The binder covers a surface formed mainly by two helices and the short loop between them on a bacterial type II toxin-antitoxin system toxin of the RelE/ParE family. Small and hydrophobic side chains lie there among charged ones. All structures and binding outcomes described here come from computational prediction, not from measurement.

Target sequence: MTGKKKAGRSLDILWSDRAKDDLAAIGDYIAADNPRAAMQWVDKLISDIERAAAMPLAGRIVPEYADRRDIREVFRRTYRIVYRVRDEAIEVLTIFEGHRVFPEEAIDREK

Starting design, a helical minibinder of 92 residues: NEELVSSLARSPEEREELEKMLEKIEKIFSGEPDEEEVREFVDEFMDLLERLDKRVVISLYIVIIRIEYYKENPEVYEKIMKVLEEEEEEEQ

Modelled complex:
């Protein structure tokens, strides 16, 4: 509809409040035993998000919301990194271990 | 960012330490630090991790350093991570 193109440049990255909290909680969990490892692991996970911003539609459509082509995910080990694709940005919605129940409150029905 | 520190700090002493670290973060990301300045910053940050609640300090790292300040000066961030990686390899 608009004349804008996703011309291969990375989209901006927006962080929901929940996604920031999720990332901090994961970092805190790891840091109980090894704070340096926690910082490095978080950096790797954020790098995965940056890669998603460069190729937003390469992430898998989230199976719990298969009718939402704009809700995608990528994985880091057992963690699911869920984001919404927008015109000029991806919005990180939640990050959680895949054995846990999908946190449906992270998905906003309205934009 | 003062709101994050206020919510994280559990005592006036922790608040003071976190506010001092915020000033150091702002300073190093606003300049062109040499290698010694970066190592001193890393040492101070890791010392904070040993003295304060690790959850508090890791939250500061994630929200302030990696998410907020990285965008303003990714070169400084990369220097910090390089020092952290070098110290991990030395594991003495």
């Amino acid at each position: 509809m608009t004349g804008k193109k996703k011309a291969g440049r990375s989209l901006d990255i927006l962080w929901s409040d929940r996604a920031k909290d999720d990332l901090a909680a994961i970092g805190d969990y790891i840091a109980a035993d090894n704070p340096r490892a926690a910082m490095q692991w978080v950096d790797k996970l954020i790098s995965d998000i940056e890669r998603a911003a460069a190729m937003p539609l390469a992430g898998r459509i989230v199976p719990e919301y298969a009718d939402r082509r704009d809700i995608r995910e990528v994985f880091r080990r057992t963690y699911r990194i869920v984001y919404r694709v927008r015109d000029e940005a991806i919005e990180v919605l939640t990050i959680f271990e895949g054995h846990r129940v999908f946190p449906e409150e992270a998905i906003d029905r309205e934009k | 960012n003062e709101e994050l520190v206020s919510s994280l700090a559990r005592s006036p002493e922790e608040r003071e330490e976190l506010e001092k670290m915020l000033e150091k973060i702002e300073k190093i990301f606003s300049g062109e630090p040499d290698e010694e300045e970066v190592r001193e910053f890393v040492d101070e940050f890791m010392d904070l991790l040993e003295r304060l609640d690790k959850r508090v300090v890791i939250s500061l790292y994630i929200v302030i350093i990696r998410i907020e300040y990285y965008k303003e000066n990714p070169e400084v961030y990369e220097k910090i991570m390089k020092v952290l990686e070098e110290e991990e390899e030395e594991e003495q």

Each candidate is made from the parent, the best design so far, and compared with it. Swaps always refer to the binder.

The first swap is Y61Q, in the binder's fourth helix. The starting design has no reliable placement on the target, so Tyr61 has no assignable partners. The swap is predicted to diminish binding. The candidate is also unplaced, leaving no contacts to explain the result, and the starting design remains the parent.

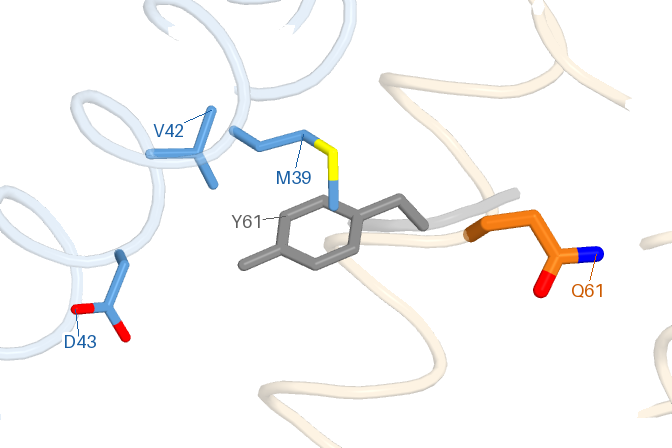
Y61Q near target Met39, Val42 and Asp43, with the old side chain gray, the new one orange and target residues blue. In every panel, a dashed line is a polar contact in that particular model; the description keeps to bonds found in a majority of the models.

Y77F removes the hydroxyl from a fifth-helix tyrosine, likewise without known partners. This candidate is predicted to bind far more tightly and becomes the parent. The binder now takes a defined position, with Phe77 against target Asp43. Losing the hydroxyl may make the ring easier to bury, though this contact alone hardly explains so large a change.

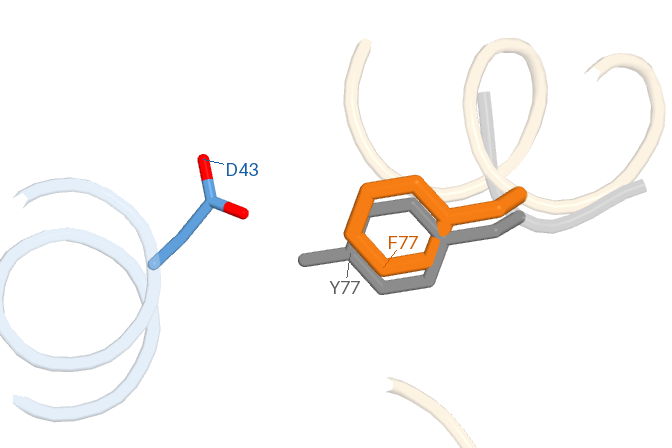
Y77F with target Asp43.

E87V replaces a fifth-helix glutamate that lies against target Arg36 and forms a salt bridge with it. The predicted effect is strongly deleterious. The candidate has no dependable docking position, plausibly because the short, uncharged valine cannot pair with the arginine.

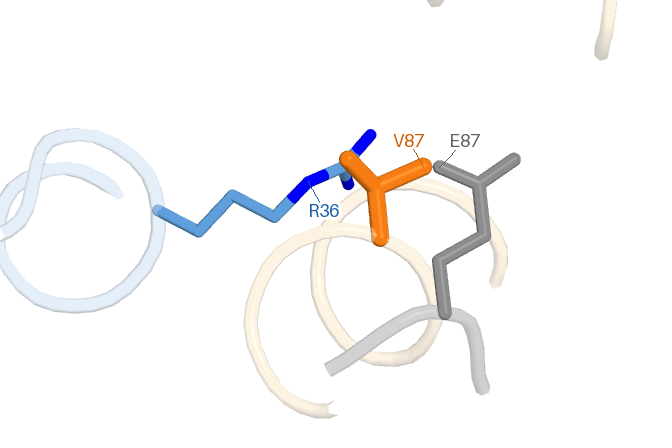
E87V, overlaid on the parent's pose, with target Arg36.

In the third helix, M46F changes a methionine that touches target Pro35 and Arg36. Binding is predicted to be much weaker. The binder can no longer be placed with confidence, which suggests that a rigid ring fits poorly where the flexible methionine sits.

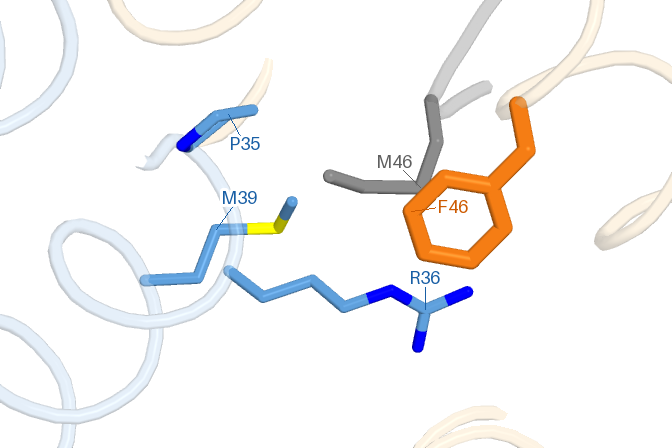
M46F with target Pro35, Arg36 and Met39.

I58M alters a fourth-helix isoleucine that rests on target Gly27. The swap is predicted to boost binding greatly and is carried forward. Met58 keeps Gly27 and also reaches Ala38, Met39 and Val42, so its longer, unbranched chain appears to fill the space between the target's two helices. Elsewhere, binder Met46 gains contact with target Met39, binder Lys54 meets target Ala32, and binder Tyr61 forms a hydrogen bond to the Met39 backbone.

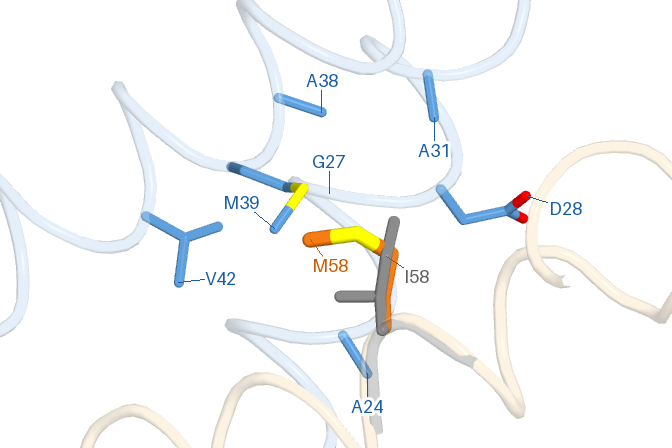
I58M with target Ala24, Gly27, Asp28, Ala31, Ala38, Met39 and Val42.

One turn away, R55M replaces an arginine lying along target Ala24, Ala25 and Asp28. The candidate is predicted to bind more weakly. Met55 touches the same residues, so the cost probably comes from losing a polar group beside the target's acidic side chains.

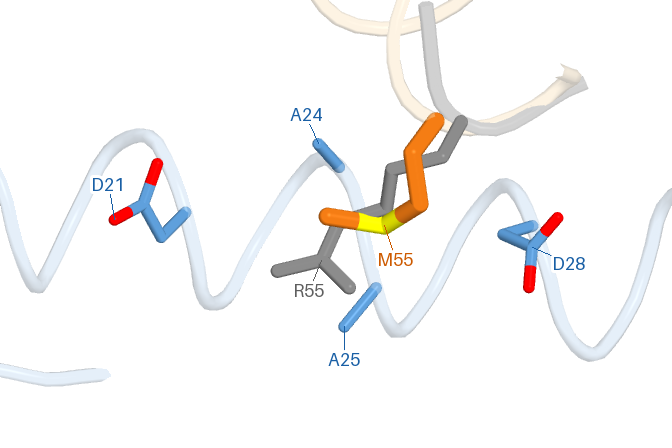
R55M with target Asp21, Ala24, Ala25 and Asp28.

R55I puts isoleucine in place of that arginine, on the same Ala24, Ala25 and Asp28 patch. This is predicted to diminish binding sharply. Ile55 retains Ala24 and Asp28, and its backbone hydrogen-bonds to Asp28, but it loses Ala25. A short, branched, nonpolar side chain seems to lack both the reach and the polarity this site favors.

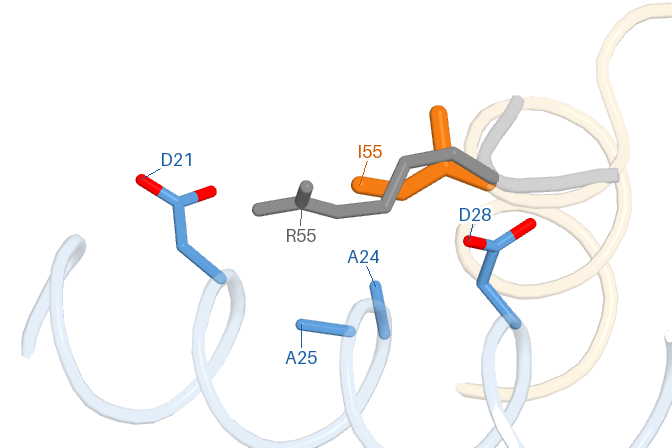
R55I with target Asp21, Ala24, Ala25 and Asp28.

M58P exchanges the methionine spanning target Gly27, Ala38, Met39 and Val42 for proline. The swap is predicted to be highly deleterious, and no reliable complex emerges. Proline lacks methionine's length and the backbone amide hydrogen used in a helix, so it likely empties the site and distorts the fourth helix.

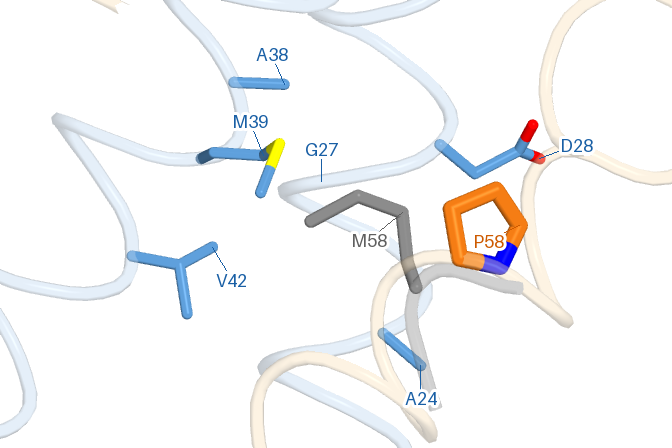
M58P, overlaid on the parent's pose, with target Ala24, Gly27, Asp28, Ala38, Met39 and Val42.

I62T changes a fourth-helix isoleucine seated on target Leu23, Ala24 and Val42. Much weaker binding is predicted. Thr62 keeps Leu23 and Val42 but not Ala24, and the interface shifts. Binder Arg55 loses Ala24 while gaining a backbone hydrogen bond to Asp28, binder Met58 trades Val42 for Ala31, and binder Glu88 meets target Arg36. The smaller, polar threonine probably fills this hydrophobic patch poorly.

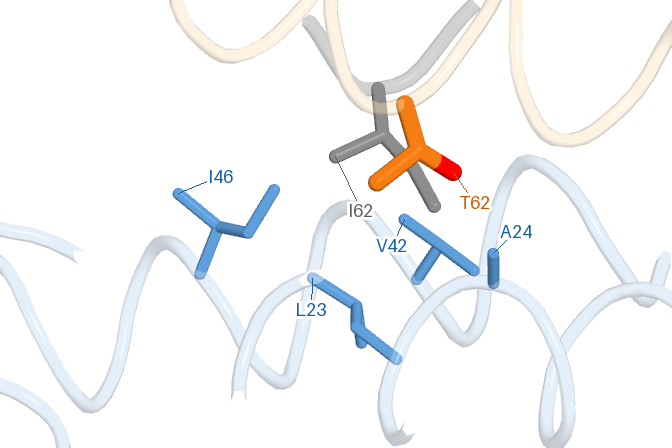
I62T with target Leu23, Ala24, Val42 and Ile46.

Y61Q is tried again on the current parent, where Tyr61 lies against target Met39 and Val42 and hydrogen-bonds to the Met39 backbone. Here it is predicted to diminish binding severely. The binder's placement becomes uncertain. Glutamine can form hydrogen bonds, but presumably cannot replace the ring's broad nonpolar face.

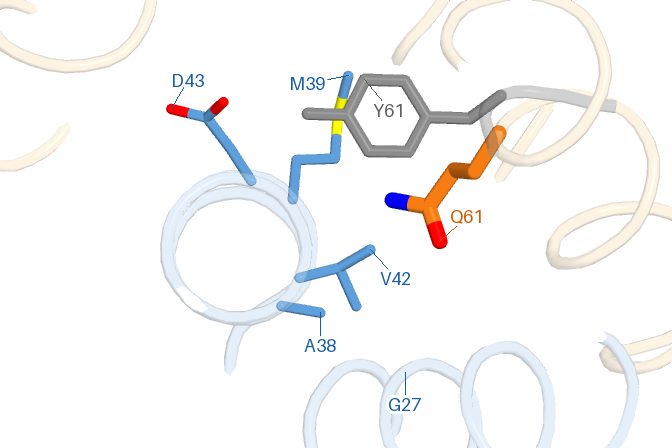
Y61Q, overlaid on the parent's pose, with target Gly27, Ala38, Met39, Val42 and Asp43.

Y61R substitutes arginine for the same tyrosine at target Met39 and Val42. The candidate is predicted to bind far more weakly, again without a settled position. Together with the glutamine result, this suggests that a flexible polar chain is a poor substitute for an aromatic ring on these hydrophobic residues.

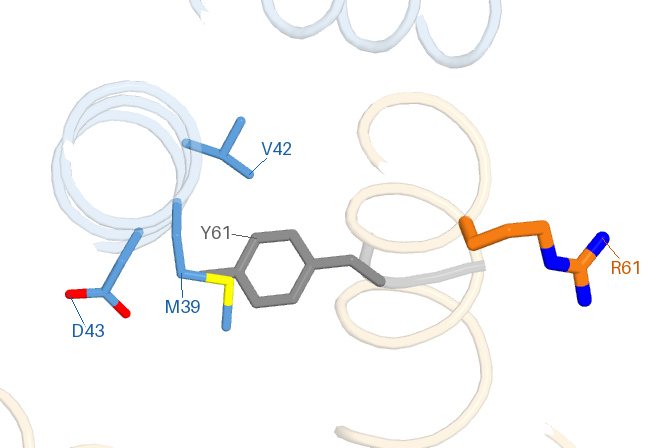
Y61R with target Met39, Val42 and Asp43.

L84V shortens a fifth-helix leucine that contacts target Arg36 and Met39. The swap is predicted to be beneficial, and the candidate becomes the parent. Val84 keeps both partners, while binder Met81 gains target Met39, and binder Glu88 meets target Arg36 and hydrogen-bonds to Asn34. The smaller hydrophobic side chain may let this helix settle closer to the target.

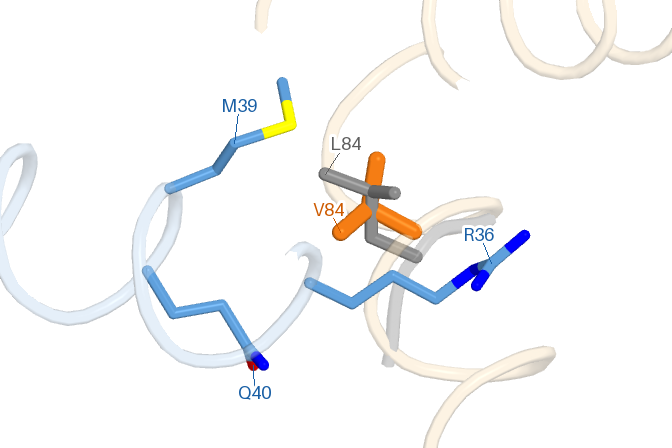
L84V with target Arg36, Met39 and Gln40.

F45W enlarges a third-helix phenylalanine that touches target Met39. It is predicted to diminish binding. Trp45 still touches Met39, so the contacts offer no clear explanation, although the larger ring may crowd its neighbors.

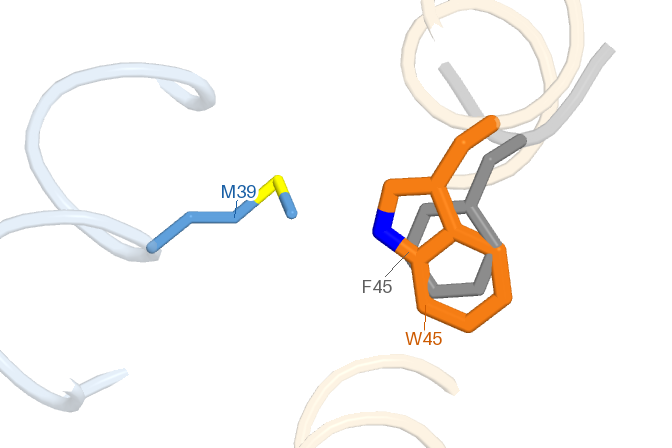
F45W with target Met39.

R55H revisits binder Arg55, which in this parent hydrogen-bonds to the backbone of target Asp21 as well as lying along Ala24, Ala25 and Asp28. The swap is predicted to be neutral, and the parent is kept. His55 preserves those contacts and makes its own hydrogen bond to Asp21, while binder Lys54 gains Asp28. Set beside methionine and isoleucine, histidine suggests that hydrogen-bonding ability matters here more than a full positive charge.

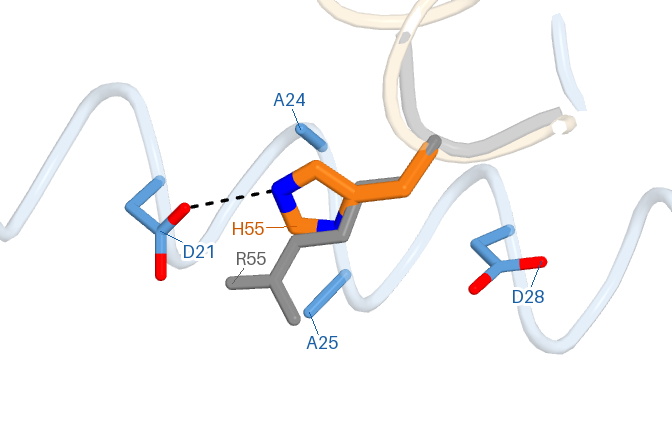
R55H with target Asp21, Ala24, Ala25 and Asp28.

S7K changes a first-helix serine that has no consistent partner on the target. Predicted binding is essentially unchanged, and the swap is not retained. Lys7 also makes no lasting contact, as fits a position away from the interface.

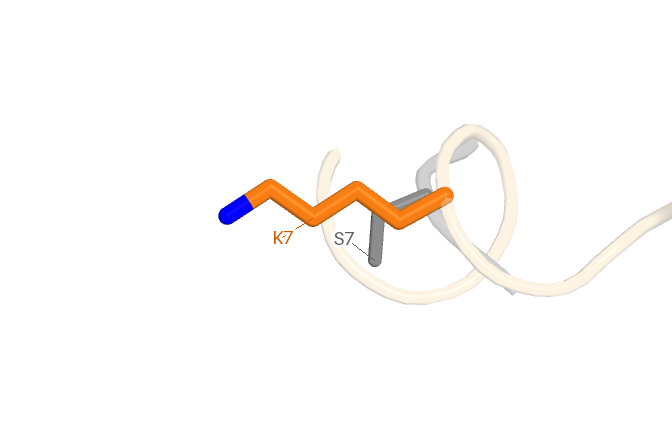
S7K, with no target residue close enough to be drawn.

V84K places lysine at the valine that contacts target Arg36 and Met39. The candidate is predicted to bind much more weakly and loses its defined position. A long, positively charged chain is probably repelled by Arg36 and is a poor partner for Met39.

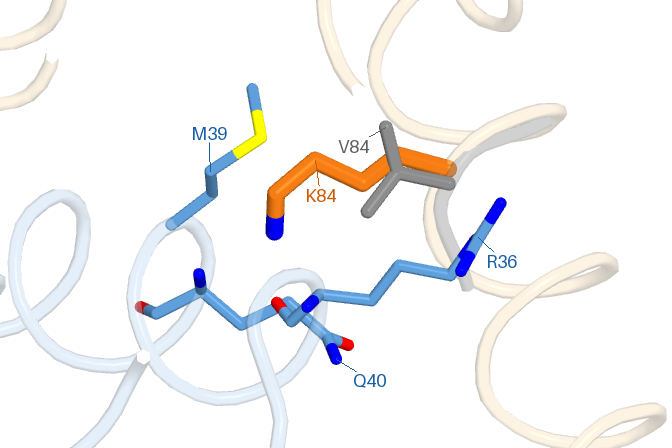
V84K, overlaid on the parent's pose, with target Arg36, Met39 and Gln40.

The best design overall carries I58M/Y77F/L84V. It has a confidently modelled interface and is predicted to bind far more tightly than the starting design.

Final design: NEELVSSLARSPEEREELEKMLEKIEKIFSGEPDEEEVREFVDEFMDLLERLDKRVVMSLYIVIIRIEYYKENPEVFEKIMKVVEEEEEEEQ

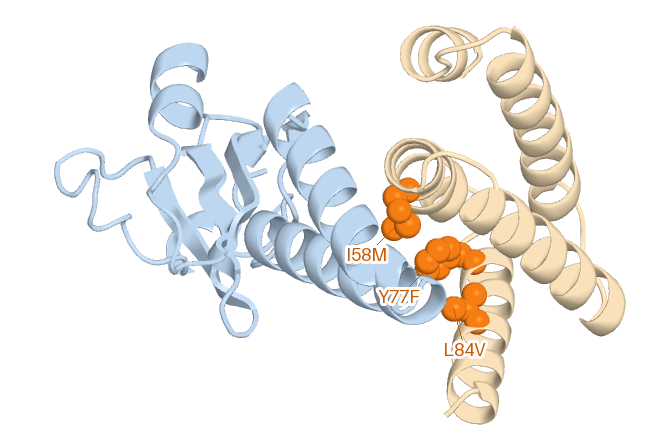
The final complex, with the target pale blue, the binder pale orange and the side chains that differ from the start as orange spheres.

The predictions favor a binder that surrounds target Met39 and covers the neighboring Leu23, Ala24, Gly27 and Val42 with well-fitted hydrophobic side chains. In the fourth helix, this means a long, flexible methionine at 58, tyrosine at 61 for its ring and its hydrogen bond to the target backbone, and isoleucine at 62. In the fifth, phenylalanine is preferred to tyrosine at 77, and a compact valine at 84. Phe45 and Met46 complete the cover from the third helix.

Around this core, the predictions favor complementary polar groups: glutamate at binder position 87 against target Arg36, and arginine or histidine at 55 near target Asp21 and Asp28. The final model also pairs binder Arg66 with target Asp43 and Glu50, and binder Glu91 with target Arg36, though no swap tests these salt bridges. The changes to avoid, by prediction, are bulkier rings at 45 and 46, proline at 58, glutamine or arginine at 61, threonine at 62, lysine at 84, and nonpolar replacements at 55 and 87.